The surface this binder covers lies on the VWFD domain of mouse zonadhesin, where strands and neighbouring loops present a mixture of aromatic, aliphatic, polar and charged side chains. The binder is a 71-residue miniprotein that meets this surface mainly through its first and second helices.

Target sequence: GECRISEDSQIVSFDDHSHPIQDTCTYILVKVCHPNTNMPFFMISAKTDINTNGKNKTFGVYQLYIDIFNFHITLQKDHLVLISLINDSIVTLPTTTHIPGVSVMTEDVYTIVTIKDEIQVKFESNNFLDVKIPASSNGKVCGVCGNFNGEEEDELMTPSGELAEDEQEFMNSWKDKSMDPNCQ

Starting binder sequence: LTKEEVIAALRRYADRLFQNGMTPDEVNASLRVLAQHIYDEFGGVTDADKAEVARVRGEIVAELRRIKAAQ

All structures and binding outcomes here are computed predictions, not measurements. Each variant is built on and compared with the working design, meaning the best so far, which at first is the starting binder.

In the binder's first helix, Arg16 forms salt bridges with target Asp67 and Asp176, hydrogen bonds to Ser45 and Ser178, and lies against Met43 and Met179. For predicted binding, is swapping arginine 16 to asparagine an improvement or a regression?

Result: A large regression. The variant cannot be placed on the target with confidence. A short, neutral amide probably lacks both the reach and the charge to engage the target's aspartates.

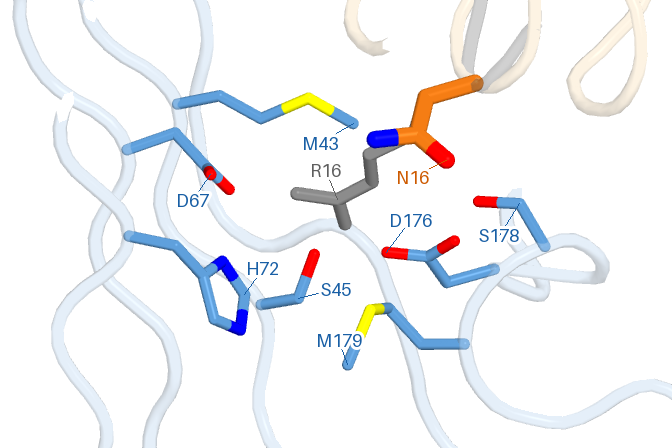
Arginine 16 to asparagine, overlaid on the earlier pose, with the old side chain gray, the new one orange and target residues, including Asp67 and Asp176, blue. Here and below, any dashes link polar atoms that lie close in one sampled model; a bond that most other predictions lack is treated as absent in the text.

Binder Met22, in the loop after the first helix, only grazes target Lys31. Does methionine 22 to arginine give better predicted affinity than the working design has?

Result: No, much poorer predicted affinity. No reliable binding arrangement emerges. A likely cause is repulsion between the new positive charge and the target's lysine.

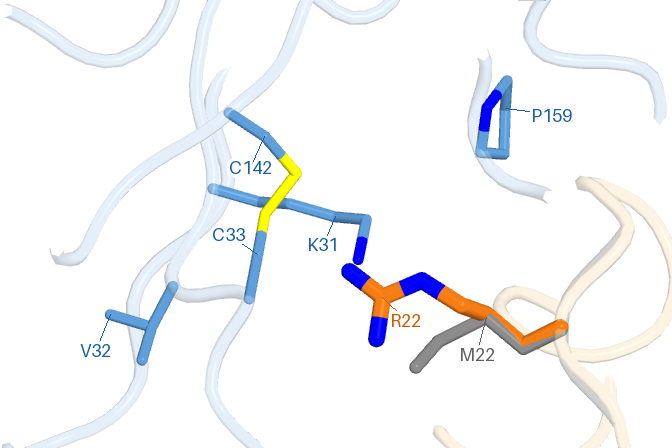
Methionine 22 to arginine, overlaid on the earlier pose, near target Lys31 and Pro159.

Arg12, in the binder's first helix, makes a salt bridge with target Asp67 and both touches and hydrogen bonds to His72. Is the arginine 12 to threonine variant expected to bind worse?

Result: Yes, worse. Its position on the target is uncertain, but threonine is plausibly too short to reach either partner.

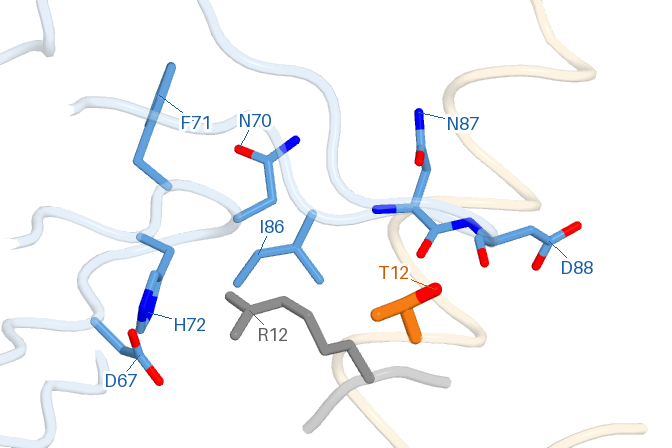
Arginine 12 to threonine, with target Asp67, His72 and Ile86.

In the binder's second helix, Leu34 rests against target Phe41 and Phe69. Would leucine 34 to isoleucine strengthen the modelled grip?

Result: Yes, it greatly strengthens predicted binding, and this variant becomes the working design. Ile34 touches only target Phe41. Elsewhere, binder Tyr13 gains a hydrogen bond to the backbone of target Phe69, and binder Ile38 meets target Asn70, while binder Arg16 and Ser30 lose their packing against target Ser178 and Phe41, respectively. Moving the side chain's branch nearer the backbone may let the helices settle more favorably.

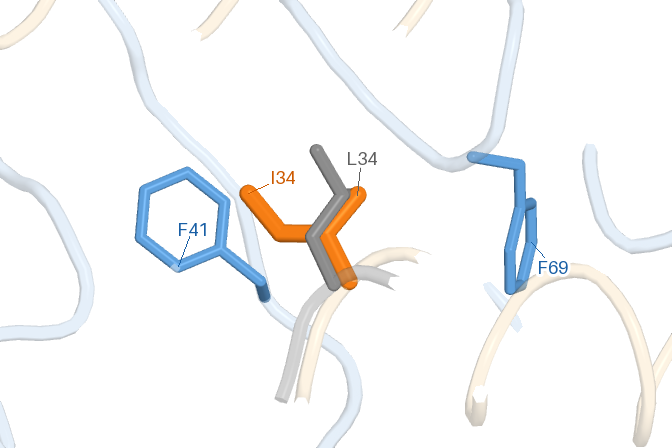
Leucine 34 to isoleucine, with target Phe41 and Phe69.

Binder Asn20, late in the first helix, sits against target Ile28 and Asp176 and hydrogen bonds to Asp176 and the Lys177 backbone. Is asparagine 20 to histidine a predicted improvement or a regression?

Result: A large regression. The model finds no dependable placement. The bulkier ring probably cannot reproduce the small amide's hydrogen bond geometry.

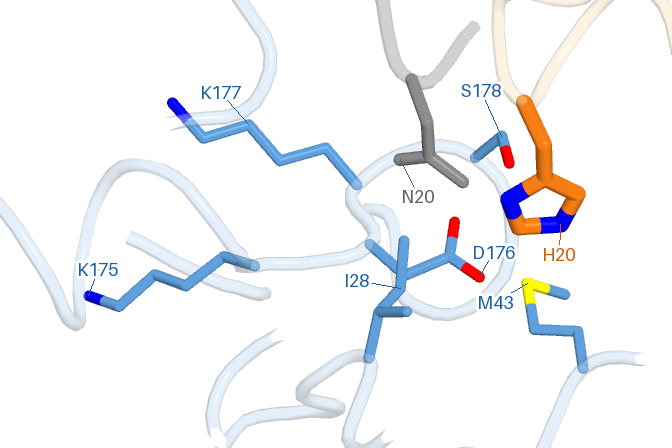
Asparagine 20 to histidine, with target Ile28, Asp176 and Lys177.

Leu17, in the binder's first helix, lightly brushes target Phe41 and Met43. Does leucine 17 to valine give better computed affinity?

Result: No, far poorer computed affinity. Val17 keeps only a faint contact with target Met43. Binder Tyr13 now touches that methionine but loses its packing against target Asp67 and its hydrogen bonds to the Ile68 and Phe69 backbone. Added contacts at binder Leu1 and Arg16 do not compensate. Leucine may matter mainly because it holds the neighbouring tyrosine in position.

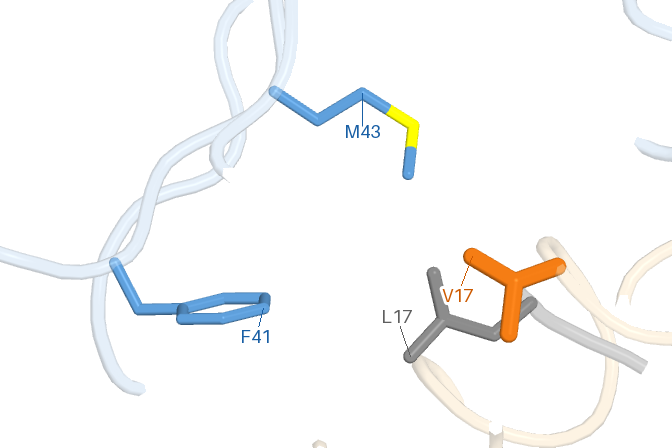
Leucine 17 to valine, beside target Phe41 and Met43.

Binder Ile38, in the second helix, leans on target Phe69 and Asn70. Is the isoleucine 38 to threonine variant predicted to bind worse?

Result: No, about equally, and the working design stays unchanged. Thr38 retains only the contact with target Asn70. Binder His37 takes up packing against target Phe69 but loses its hydrogen bond to the Phe41 backbone, while binder Ser30 and Glu41 add contacts. These gains and losses appear to cancel.

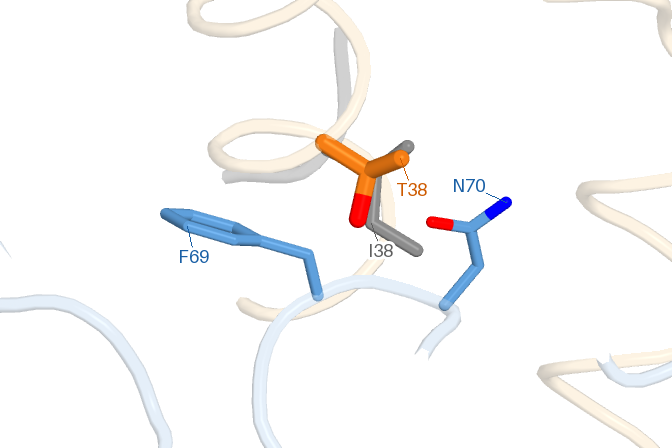
Isoleucine 38 to threonine, beside target Phe69 and Asn70.

In the working design, Asn20 still touches target Ile28 and hydrogen bonds to Asp176 and the Lys177 backbone. Would asparagine 20 to tryptophan strengthen the predicted grip?

Result: No, it sharply weakens the predicted grip. The modelled complex is too uncertain to show contacts. As with histidine, a ring seems ill suited to a spot where a compact amide makes closely spaced polar contacts.

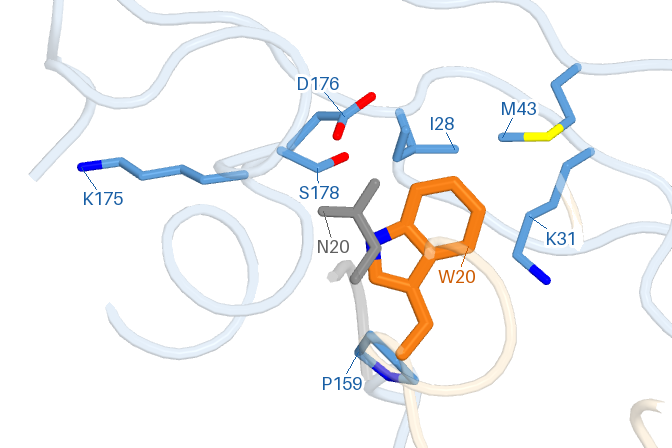
Asparagine 20 to tryptophan, with target Ile28, Lys175 and Asp176.

Ile34, in the binder's second helix, lies against target Phe41. For modelled binding, is isoleucine 34 to tyrosine an improvement or a regression?

Result: A large regression. No trustworthy pose is found. Although the target is aromatic here, tyrosine's long, rigid side chain and polar hydroxyl probably fit poorly in a space suited to a compact hydrophobic group.

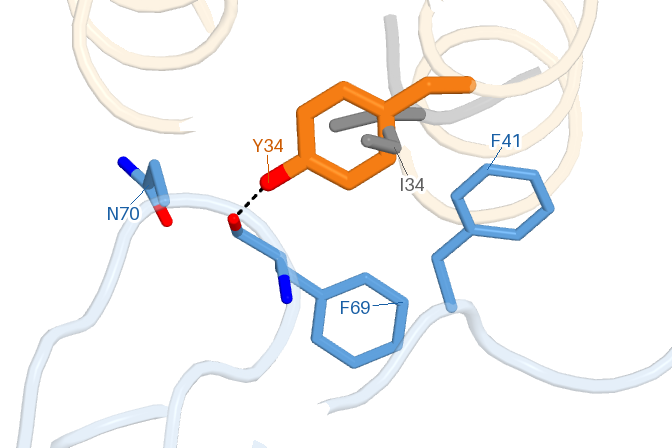
Isoleucine 34 to tyrosine, with target Phe41, Phe69 and Asn70.

At the binder's amino terminus, Leu1 skims target Asn70, and in its first helix Glu5 touches target Ile86. Binder Glu41, in the second helix, contacts target Phe69, hydrogen bonds to the Gly101 backbone and forms a salt bridge with Lys116. Do leucine 1 to serine, glutamate 5 to threonine and glutamate 41 to tryptophan together give better predicted affinity?

Result: No, much poorer predicted affinity. Binder Ser1 has no lasting contact, and Thr5 touches target Asn70. Binder Trp41 lies against target Phe69, Pro100 and Lys116 and hydrogen bonds to the Pro100 backbone, but the salt bridge is gone. Binder Ile38 and Phe42 also lose contact with target Asn70 and Phe71, respectively. The lost charge pair and added bulk may contribute, though no single swap can be blamed.

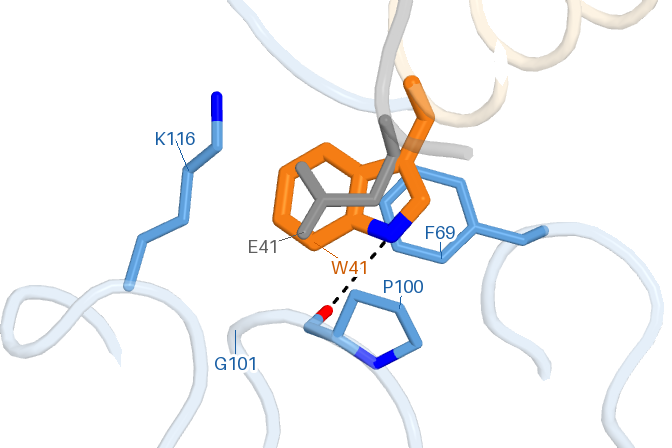
Glutamate 41 to tryptophan, with target Phe69, Pro100, Gly101 and Lys116.

Binder Arg12 now pairs with target Asp67, touches His72 and hydrogen bonds to the Leu85 backbone. Is the arginine 12 to tyrosine variant expected to bind worse?

Result: No, about equally, so the working design is unchanged. Tyr12 hydrogen bonds to target Asp67 and rests against it and Ile86. Binder Ala8, Tyr13 and Arg16 gain packing with target Asn87, Ile86 and Ser178, respectively. Taken with the threonine variant, this suggests that reach and hydrogen bonding matter more here than positive charge.

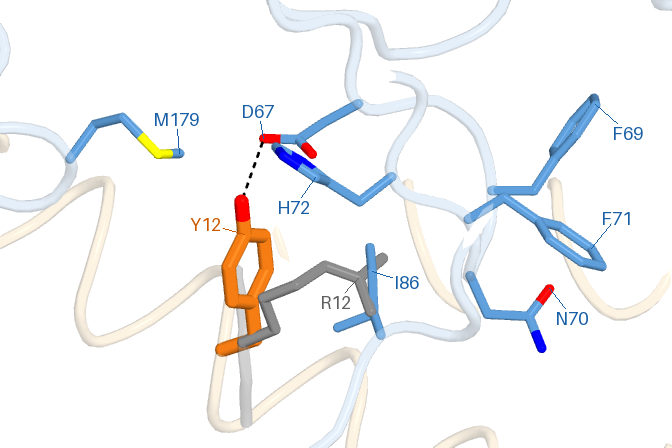
Arginine 12 to tyrosine, with target Asp67, His72 and Ile86.

Binder Arg16 bridges target Asp67 and Asp176. In the binder's second helix, Ile38 touches target Phe69 and Asn70, while binder Phe42 nestles among target Phe69, Phe71 and Pro100. Would arginine 16 to glutamine, isoleucine 38 to valine and phenylalanine 42 to tryptophan together strengthen the modelled grip?

Result: No, they greatly weaken it. The variant has no convincing placement. Losing the arginine's salt bridges is a plausible cause, given the earlier asparagine swap there, but the three effects cannot be separated.

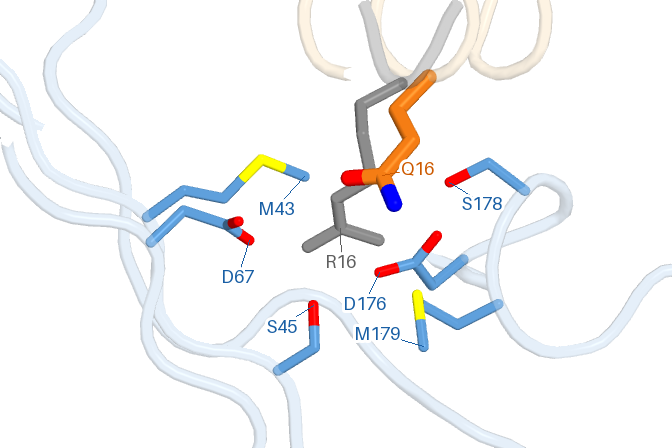
Arginine 16 to glutamine, overlaid on the earlier pose, with target Asp67, Asp176 and Ser178.

Ala29, early in the binder's second helix, touches target Pro35. Is alanine 29 to glutamate an improvement or a regression in predicted binding?

Result: Neither; it performs on par and is not carried forward. Glu29 finds no stable partner, while binder His37 gains a hydrogen bond to the backbone of target Asn36. The alanine's contact with the proline seems dispensable.

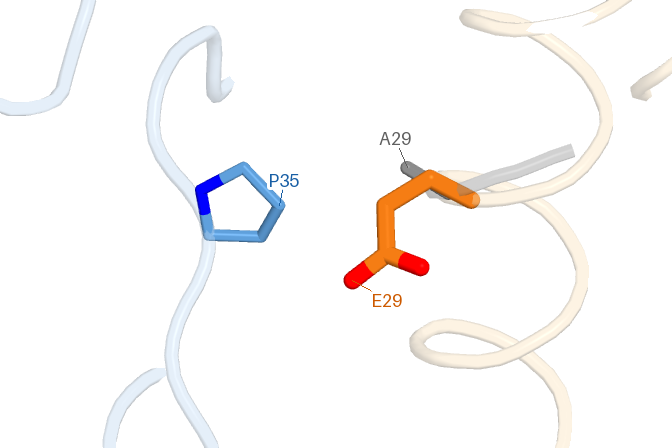
Alanine 29 to glutamate, near target Pro35.

Binder His37, in the second helix, rests on target Pro40 and hydrogen bonds to the backbone of Met39 and Phe41. Does histidine 37 to asparagine give better computed affinity?

Result: Yes, far better computed affinity, making this the working design. Asn37 keeps the contact with target Pro40 and the bond to Phe41, gives up the bond to Met39, and adds packing against Phe69. Binder Leu1, Arg16 and Ser30 regain contacts, while binder Arg12 leaves target His72. The smaller amide may fit more snugly against the target's backbone.

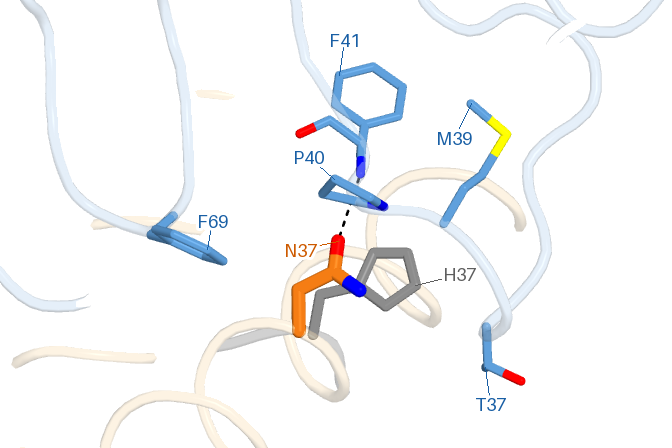
Histidine 37 to asparagine, with target Met39, Pro40, Phe41 and Phe69.

In this working design, Arg12 only hydrogen bonds to the backbone of target Asn70. Binder Met22 lies against target Lys31, and binder Ile38 against target Phe69 and Asn70. Is a variant combining arginine 12 to tyrosine, methionine 22 to aspartate and isoleucine 38 to leucine predicted to bind worse?

Result: No, better, and all three swaps enter the working design. Binder Tyr12 hydrogen bonds to target Asp67 and His72 and packs against Asp67, Ile86 and Ile90. Binder Asp22 forms a salt bridge with target Lys31, and binder Leu38 keeps the isoleucine's partners. The new charge pair is an appealing explanation, since arginine at position 22 fares badly and Tyr12 alone is neutral in an earlier design, but this variant does not isolate it.

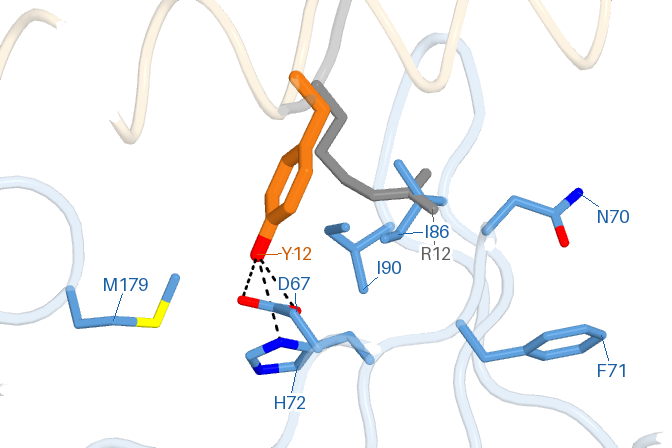
Arginine 12 to tyrosine, with target Asp67, His72, Ile86 and Ile90.

Leu38, in the binder's second helix, touches target Phe69 and Asn70. Would leucine 38 to methionine strengthen the predicted grip?

Result: No, predicted binding stays roughly where it is, and leucine remains. Met38 touches the same target residues, so these similarly sized hydrophobic side chains appear interchangeable here.

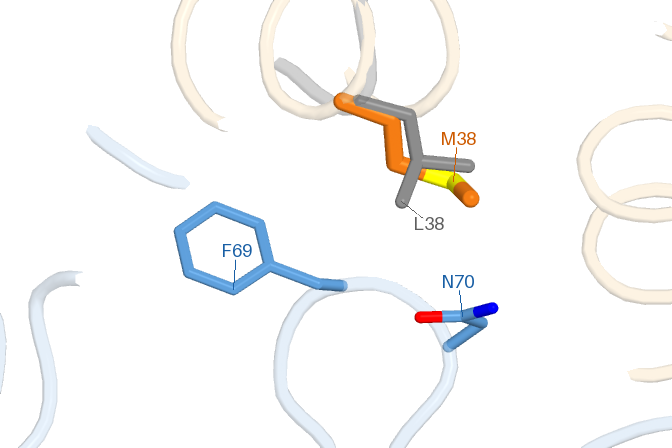
Leucine 38 to methionine, beside target Phe69 and Asn70.

The best design overall differs from the start by carrying Tyr12, Asp22, Ile34, Asn37 and Leu38. It is predicted to bind far better than the starting binder, and its interface is modelled with confidence.

Final binder sequence: LTKEEVIAALRYYADRLFQNGDTPDEVNASLRVIAQNLYDEFGGVTDADKAEVARVRGEIVAELRRIKAAQ

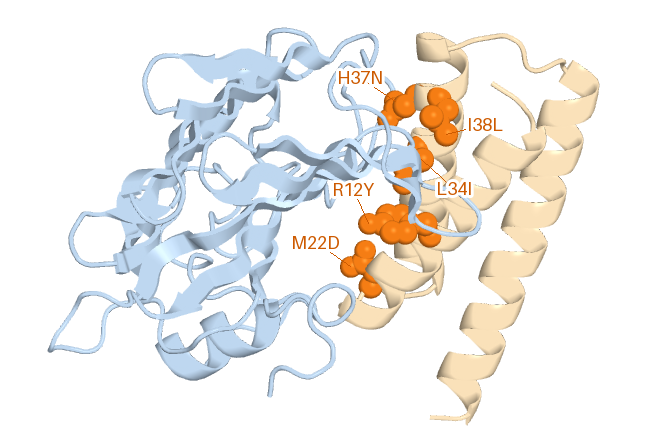
The whole final complex, with the target pale blue, the binder pale orange and side chains that differ from the start as orange spheres.

On the binder's first helix, the predictions favor Arg16 to span target Asp67 and Asp176, and a compact Asn20 to hydrogen bond with target Asp176 and the Lys177 backbone. Binder position 12 suits a long hydrogen bond donor, either tyrosine or arginine. Binder Leu17 seems to support Tyr13 as it bonds to the target's backbone. In the binder's loop, aspartate at position 22 complements target Lys31, although its benefit is seen only in combination.

On the binder's second helix, the predictions favor isoleucine at position 34 against target Phe41, and asparagine at position 37 along that residue's backbone. Binder Glu41 and Phe42 are worth keeping beside target Lys116 and Phe69, though neither is varied alone, while binder positions 29 and 38 are more forgiving. The binder changes to avoid are shorter side chains at 12, 16 or 17, aromatic rings at 20 or 34, and a positive charge at 22.